The starting design is a nanobody (VHH) that lies across a mostly helical surface of an HTH marR-type domain-containing protein from unclassified Candidatus Micrarchaeota. Every structure and binding outcome here comes from computation, not experiment.

Target sequence: MDNLRPLLKLKACRSILALKDVTQEWYISKLAGQSEATYVFTTCLVRKLQNLGLVECKPKGRAKIVKLTEKGMSLANSLEDMVKLTKLSANP

Starting nanobody: QVQLQESGGGLVQPGGSLRLSCAASGSLSDYILVGWYRQPPGKQREWVATISVLGRLDYADSVKGRFAISRDNAKNTVYLQMNDLKPEDTAVYYCNALLLLEDSWGQGTQVTVSS

A model of the two together, with the target as the first chain:
């Protein structure tokens, strides 16, 4: 179980970063595909993010659309900054 | 989890200023976001401002230009300078430290802007 925590964090980061693209309608299965995660994992992740105030969910027809809150966007921007810094450090 | 303690709240006249402090029991440098939230009377808790681990500052539109968040890493403390206070700023102010999928909340400090 402890060996899965880095993978959980990676998939969480991928999901949060994917949600920055506001031109997409992020229903759960689409977010799962983009994040290379299962539907069940993504559903649980979205619930955790919602409880932390990082995302909100709105119904649209038969689907539930996931969007970042202002707090969530602040986190996503911070994660993006960290990723860019790491890529620059790894490339030279 | 870090323990957070807010201070600096109180009663102030409209147009006045207050500086809130959030002291942490440990290093805040491991946290991706540290920030301030507030719960006005009879309303839900709302985001006010955050400072990221890399120094990015973000503010709610309602407080931009009036509030300033800052951090003192040596003291493990985050501050909220609140200027030009208005009655609608009356709320309990909470500090939050977010790692990624876990957060910690302080107990809150009351800010009252009397008309």
């Amino acid at each position: 179980m402890d060996n899965l925590r880095p993978l959980l964090k990676l998939k969480a980061c991928r999901s949060i970063l994917a949600l920055k693209d506001v031109t997409q309608e992020w229903y759960i299965s689409k977010l799962a595909g983009q994040s290379e995660a299962t539907y069940v994992f993504t559903t649980c992740l979205v619930r955790k993010l919602q409880n932390l105030g990082l995302v909100e969910c709105k119904p649209k027809g038969r689907a539930k659309i996931v969007k970042l809150t202002e707090k969530g966007m602040s986190l996503a921007n911070s994660l993006e900054d960290m990723v860019k810094l790491t890529k620059l450090s790894a490339n030279p | 989890q870090v323990q957070l303690q807010e201070s600096g709240g109180g009663l102030v006249q409209p147009g006045g200023s207050l500086r809130l402090s959030c002291a942490a029991s440990g290093s805040l440098s491991d946290y991706i976001l540290v920030g301030w939230y507030r719960q006005p009377p009879g309303k839900q808790r709302e985001w006010v401002a955050t400072i990221s681990v890399l120094g990015r500052l973000d503010y709610a539109d309602s407080v931009k230009g009036r509030f300033a968040i800052s951090r003192d890493n040596a003291k493990n403390t985050v501050y909220l300078q609140m200027n030009d206070l208005k009655p609608e700023d009356t709320a309990v102010y909470y500090c939050n430290a977010l790692l990624l999928l876990e957060d910690s909340w302080g107990q809150g400090t009351q800010v009252t802007v009397s008309s």

Residues are numbered sequentially along each chain, not by an antibody scheme. In CDR1, Ile32 and Leu33 rest against target Leu75. CDR2 follows the same helix from target Ser74 to Met82, with Thr50 and Asp58 hydrogen-bonded to Ser74. CDR3 spreads its leucines over a largely nonpolar patch, and its Asp103 forms a salt bridge with target Lys71. From the framework, Tyr37 and Trp47 reach target Lys71 and Glu70, respectively.

Each step is made from, and compared with, the best design so far, called the baseline.

## Step 1: Leu33Ala

Binder Leu33 sits against target Ser74 and Leu75, so what does trimming it with Leu33Ala do?

The predicted effect is strongly negative, and the baseline stays. No reliable bound arrangement emerges. Alanine is probably too small to cover this spot on the helix.

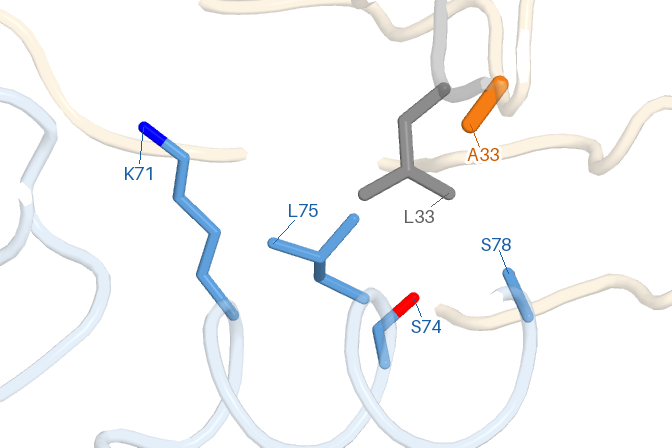
Leu33Ala, with the old side chain in gray, the new one in orange, and target residues including Ser74 and Leu75 in blue. Only one of the repeated predictions is pictured each time, with dashes for its possible hydrogen bonds; the text follows the consensus of the predictions, so the two can differ.

## Step 2: Leu100Asp

Leu100 in CDR3 touches target Lys9 and Cys13. What happens when Leu100Asp puts a negative charge there?

The variant ranks about the same and is not kept. Asp100 forms a salt bridge with target Lys9, while the neighboring binder leucines shift their contacts. The charge pair may roughly make up for the lost nonpolar packing.

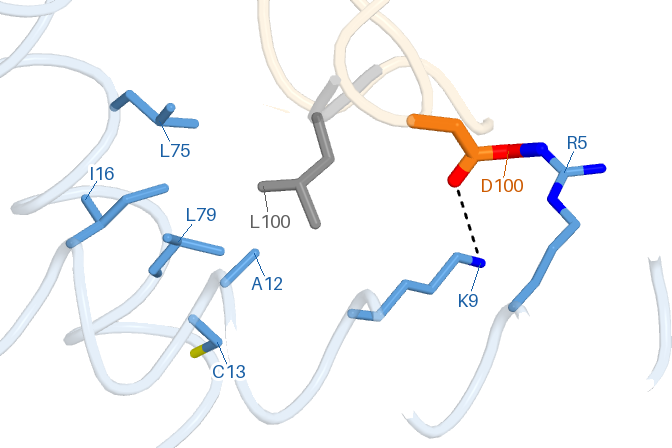
Leu100Asp near target Lys9, Ala12 and Cys13.

## Step 3: Asp58Tyr/Asn96Glu/Leu100Tyr

Binder Asp58 hydrogen-bonds to target Ser74, Asn96 grazes target Lys71, and Leu100 meets target Lys9 and Cys13. How does Asp58Tyr/Asn96Glu/Leu100Tyr fare?

It ranks far lower and is dropped. The complex is too uncertain to read contacts from, and no single substitution can be blamed.

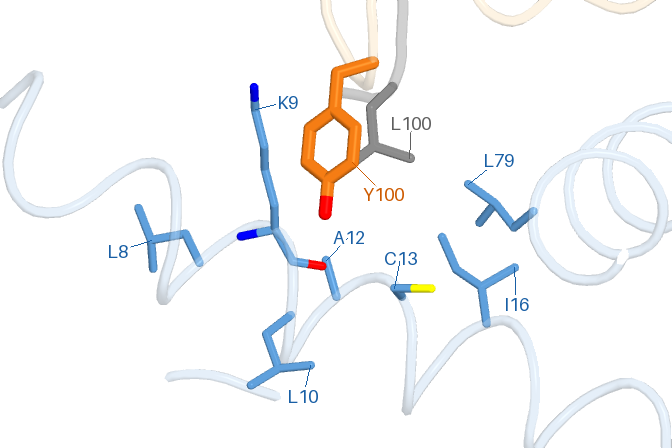
Leu100Tyr among target Lys9, Cys13 and Ile16.

## Step 4: Leu33Tyr

What if Leu33Tyr places an aromatic ring where the binder's leucine meets target Ser74 and Leu75?

The result is a large predicted loss, so Leu33 remains. The nanobody has no well-defined placement, perhaps because the rigid ring needs more room than the helix allows.

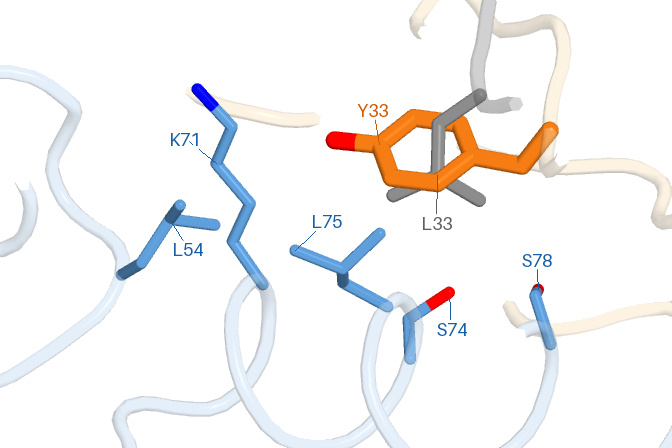
Leu33Tyr beside target Lys71, Ser74 and Leu75.

## Step 5: Asp58Asn

Asp58 in CDR2 both touches and hydrogen-bonds to target Ser74. What follows from Asp58Asn, which keeps the shape but removes the charge?

The variant is predicted to bind more weakly and is set aside. Its contacts cannot be assigned with confidence. A carboxylate may accept the serine's hydrogen bond better than an amide does.

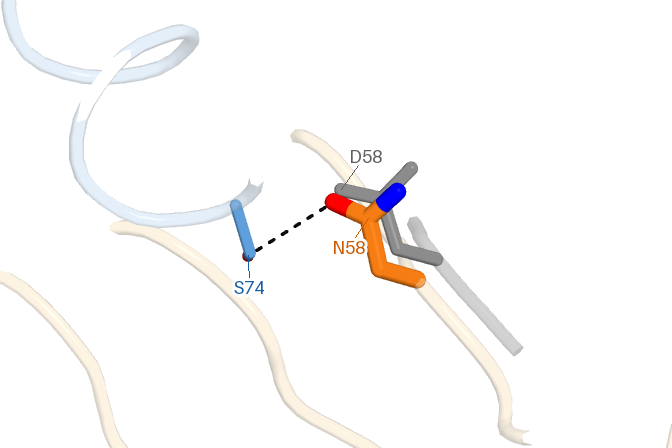
Asp58Asn next to target Ser74.

## Step 6: Asp103Tyr

Asp103 in CDR3 pairs with target Lys71 and leans on target Leu52. How does the design respond to Asp103Tyr?

The substitution is computed to be highly unfavorable, and the baseline holds. There is no trustworthy model of the complex, but tyrosine cannot form the salt bridge, a likely cause.

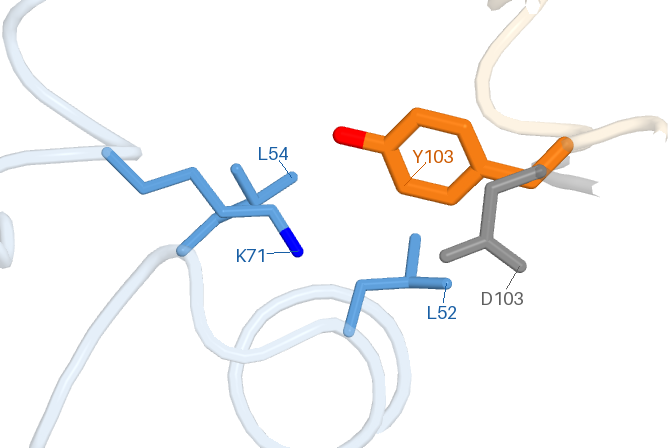
Asp103Tyr with target Leu52, Leu54 and Lys71.

## Step 7: Ile32Tyr/Val53Ile/Asp103Glu

Binder Ile32 touches target Leu75, Val53 only brushes target Met82, and Asp103 contacts target Leu52 and Lys71. What comes of enlarging all three with Ile32Tyr/Val53Ile/Asp103Glu?

This is a predicted gain, and it becomes the baseline. Tyr32 covers target Leu75 and Leu79 and makes a backbone hydrogen bond with target Ser78. Ile53 settles against target Met82, Glu103 keeps the salt bridge, and binder Ser52 now meets Ser78. A few contacts disappear, including the hydrogen bond from binder Tyr37 to Lys71. Fuller coverage of the helix plausibly outweighs them, though the credit belongs to the set.

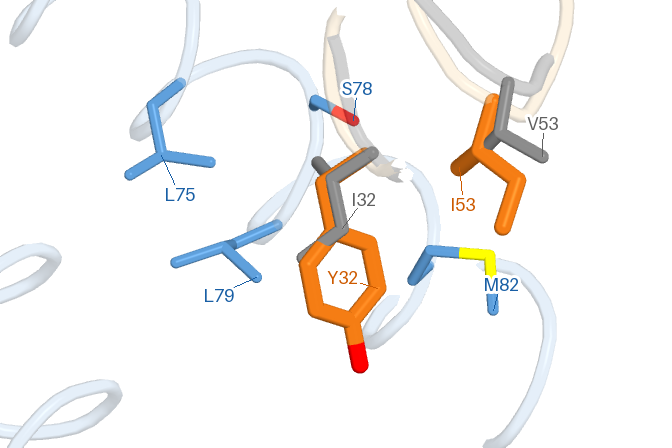
Ile32Tyr/Val53Ile along target Leu75, Ser78, Leu79 and Met82.

## Step 8: Leu33Glu/Ser52Pro/Glu103Gly

Binder Leu33 lies on target Ser74 and Leu75, Ser52 touches target Ser78, and Glu103 pairs with target Lys71. Where does Leu33Glu/Ser52Pro/Glu103Gly rank?

It ranks much lower, with no dependable binding geometry, and is discarded. A buried charge, a loop constrained by proline and the missing salt bridge could each contribute.

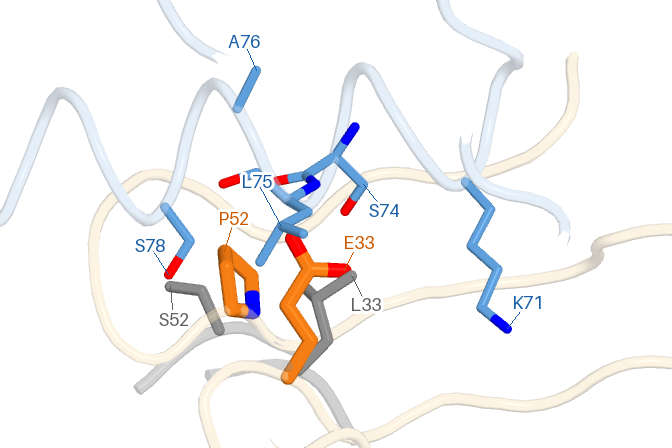
Leu33Glu/Ser52Pro laid onto the earlier design's pose, near target Ser74, Leu75 and Ser78.

## Step 9: Leu99Arg

Leu99 in CDR3 makes no lasting contact with the target. What does Leu99Arg change?

The predicted effect is positive, and Arg99 joins the baseline. The arginine has no consistent partner on the target either, so the contacts do not explain the result.

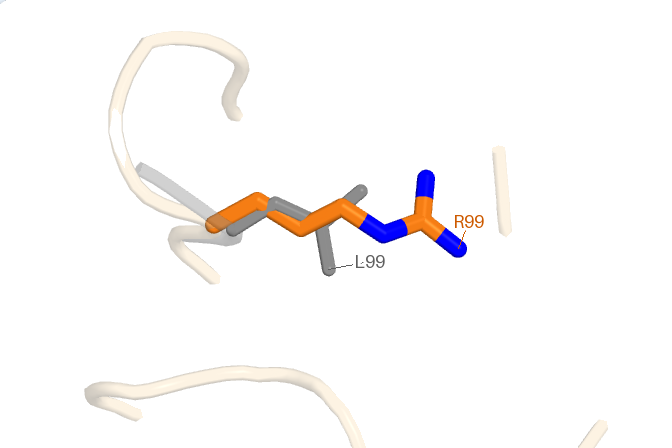
Leu99Arg, with no target residue close enough to be drawn.

## Step 10: Tyr32Ile/Ile53Val/Glu103Gly

Binder Tyr32 and Ile53 span target Leu75, Ser78, Leu79 and Met82, while Glu103 meets target Leu52 and Lys71. What is the effect of Tyr32Ile/Ile53Val/Glu103Gly, which restores two starting residues and removes a side chain?

The variant is predicted to bind far more weakly and goes no further. Its position on the target is uncertain. It probably gives up both helix coverage and the salt bridge, in shares this step cannot separate.

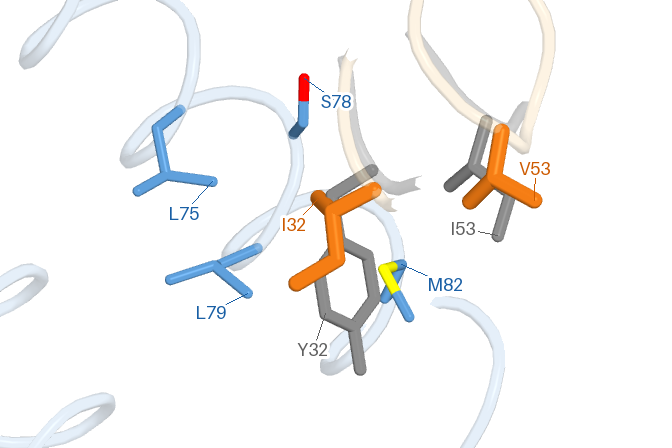
Tyr32Ile/Ile53Val facing target Leu75, Leu79 and Met82.

## Step 11: Tyr32Gly

Tyr32 in CDR1 contacts target Leu75, Ser78 and Leu79. How does Tyr32Gly compare?

It brings a large predicted loss, so Tyr32 stays. Gly32 merely skims Ser78, and binder Ser52, Ile53 and Leu98 lose contact with target Ser78, Met82 and Leu75, respectively. A bulky side chain here seems to support its neighbors' packing as well as its own.

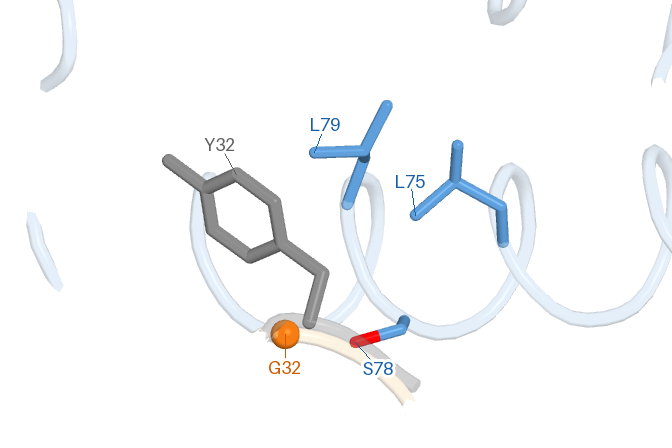
Tyr32Gly opposite target Leu75, Ser78 and Leu79.

## Step 12: Arg56Ile/Asp58Tyr/Glu102Arg

Binder Arg56 rests on target Asn77, Asp58 hydrogen-bonds to target Ser74, and Glu102 just reaches target Leu52. What does Arg56Ile/Asp58Tyr/Glu102Arg do?

The combination is computed to be very unfavorable and is not adopted. All three new residues make only glancing contact. Some packing appears elsewhere, but Ser74 loses its hydrogen bonds to binder positions 50 and 58, and binder Ser52 leaves target Ser78. A looser fit of CDR2 may be responsible.

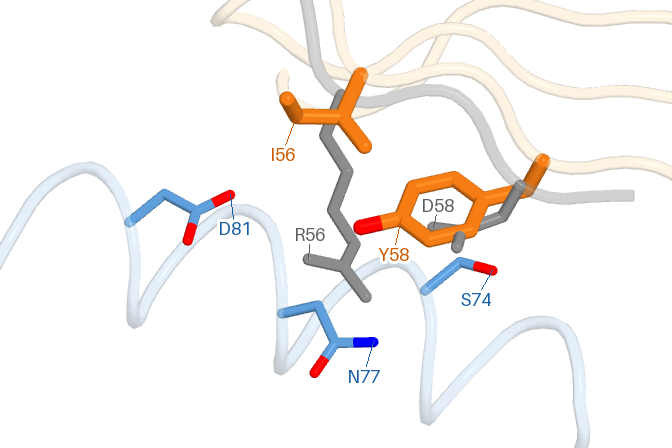
Arg56Ile/Asp58Tyr near target Ser74, Asn77 and Asp81.

## Step 13: Glu103Ser

Binder Glu103 touches target Leu52 and pairs with target Lys71. What if Glu103Ser makes it short and neutral?

The predicted effect is sharply negative, and Glu103 is retained. No clear binding mode is found. Since both small serine and large tyrosine fare badly here, charge probably matters more than size.

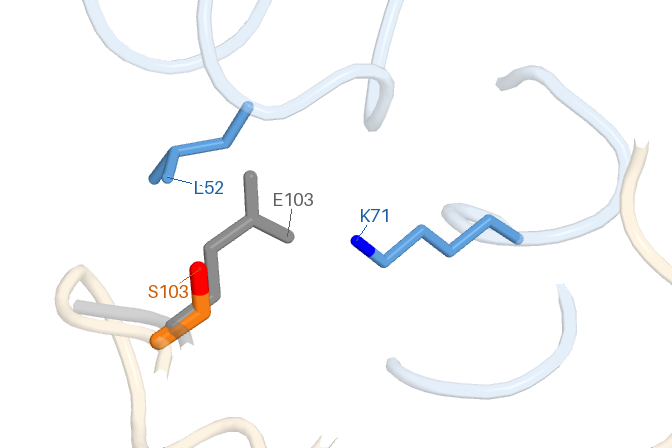
Glu103Ser beside target Leu52 and Lys71.

## Step 14: Ile53Thr/Arg56Tyr/Leu101Phe

In the baseline, binder Ile53 meets target Met82, Arg56 meets target Asn77, and Leu101 lies against target Leu45 and Lys48. How does Ile53Thr/Arg56Tyr/Leu101Phe turn out?

It ranks far lower, leaving the baseline unchanged. The new contacts cannot be read reliably. Threonine may suit the methionine poorly, or either ring may crowd its site.

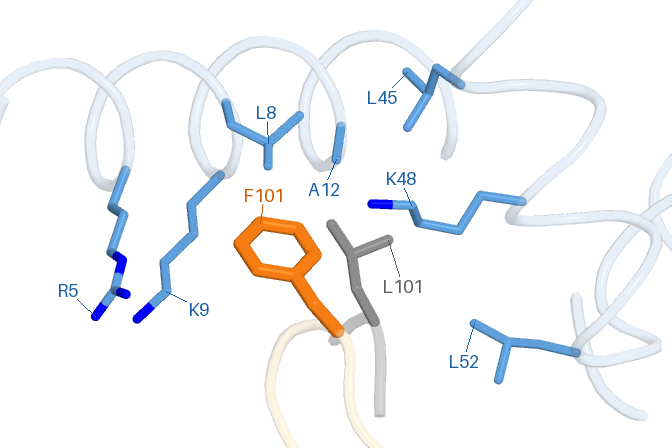
Leu101Phe laid onto the earlier design's pose, near target Ala12, Leu45 and Lys48.

## Step 15: Leu33Phe

What happens when Leu33Phe swaps the binder's leucine over target Ser74 and Leu75 for a nonpolar ring?

The design is predicted to bind much more weakly and is passed over. As with tyrosine, no convincing complex forms, which points to the ring's bulk rather than tyrosine's hydroxyl.

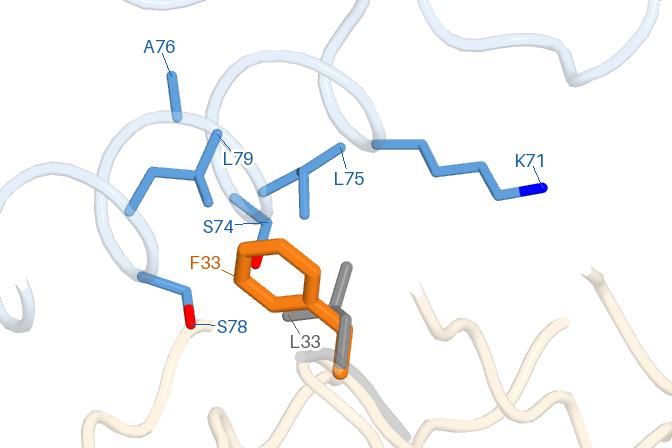
Leu33Phe laid onto the earlier design's pose, by target Ser74, Leu75 and Ser78.

## Step 16: Leu33Val

Leu33Val offers target Ser74 and Leu75 a shorter, branched side chain in place of the binder's leucine. Which way does the prediction move?

The variant ranks higher and becomes the baseline. Val33 keeps both contacts, while binder Thr50 trades its hydrogen bond to Ser74 for packing against it. Valine may fit this tight space more comfortably than leucine while covering more than alanine.

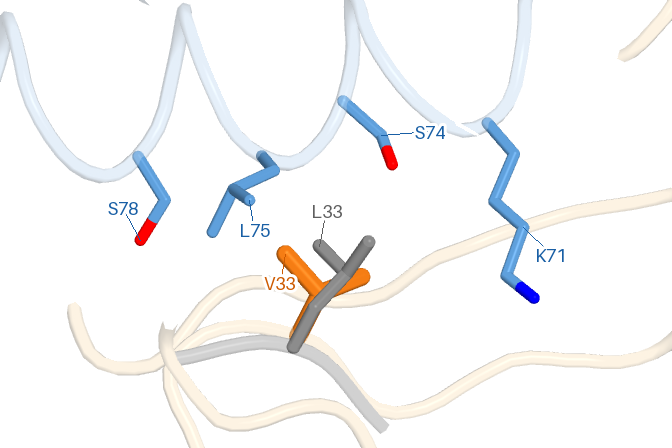
Leu33Val with target Lys71, Ser74, Leu75 and Ser78.

## Step 17: Tyr32Ile/Val33Leu/Glu103Asp

Binder Tyr32 now reaches target Leu75, Ser78, Leu79 and Met82, Val33 covers target Ser74 and Leu75, and Glu103 meets target Leu52 and Lys71. What does returning to the starting residues with Tyr32Ile/Val33Leu/Glu103Asp do?

It gives a predicted loss, and the baseline stands. Positions 33 and 103 keep their partners and binder Thr50 regains its hydrogen bond, but Ile32 touches only Leu75. Binder Ser52 and Ile53 also lose their packing. Reduced coverage of the helix is a likely reason, though no substitution is isolated.

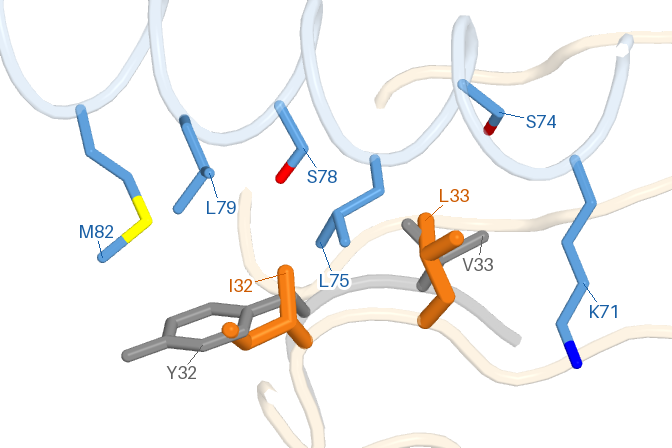
Tyr32Ile/Val33Leu along target Ser74, Leu75, Leu79 and Met82.

## Step 18: Val33His

Binder Val33 sits on target Ser74 and Leu75. How does Val33His, a ring able to form hydrogen bonds, fare there?

It is computed to be strongly unfavorable, so Val33 stays. His33 keeps both contacts and adds hydrogen bonds to target Ser78 and the backbone of Ser74. However, binder Tyr32 loses its backbone hydrogen bond with Ser78, and binder Thr50 and Ser52 lose their packing. The ring appears to make its bonds at its neighbors' expense.

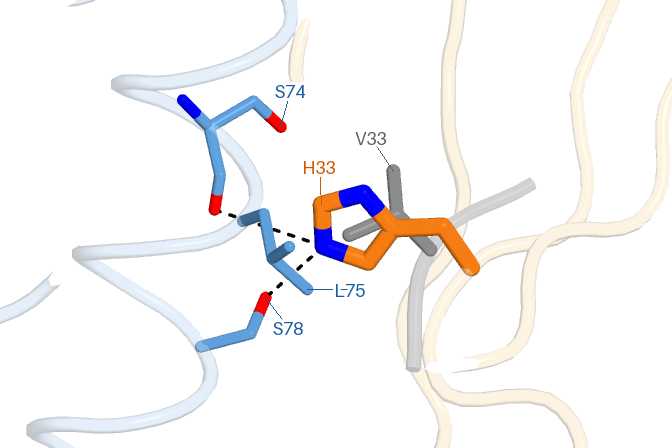
Val33His against target Ser74, Leu75 and Ser78.

## The resulting design

The best design overall comes from step 16. It carries Ile32Tyr/Leu33Val/Val53Ile/Leu99Arg/Asp103Glu, ranks far higher than the start, and has a confidently predicted interface.

Final nanobody: QVQLQESGGGLVQPGGSLRLSCAASGSLSDYYVVGWYRQPPGKQREWVATISILGRLDYADSVKGRFAISRDNAKNTVYLQMNDLKPEDTAVYYCNALRLLEESWGQGTQVTVSS

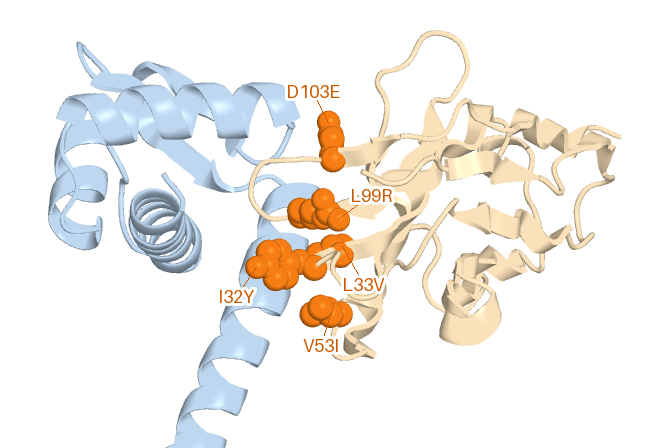
The whole final complex, with the target in pale blue, the binder in pale orange, and side chains that differ from the start as orange spheres.

## What this target wants

The predictions favor close, largely nonpolar coverage of the target helix from Ser74 to Leu85. Binder position 32 suits a large side chain, with tyrosine spanning target Leu75, Leu79 and Met82. Position 33 needs a medium aliphatic one: valine ranks above leucine, while alanine and every ring tried rank far lower. Binder Ile53 and Leu54 extend the coverage around Met82, and Leu98, Leu100 and Leu101 cover the adjoining patch. Position 100 also tolerates aspartate, which pairs with target Lys9.

They also favor an acidic residue at binder position 103, facing target Lys71. Aspartate is preferred to asparagine at 58, although it shows no steady contact in the final model, and arginine is preferred to leucine at 99 for reasons the contacts leave open.

The substitutions to avoid, on these predictions, are those that strip the side chain from 32, underfill or crowd 33, or remove the negative charge from 103 or 58.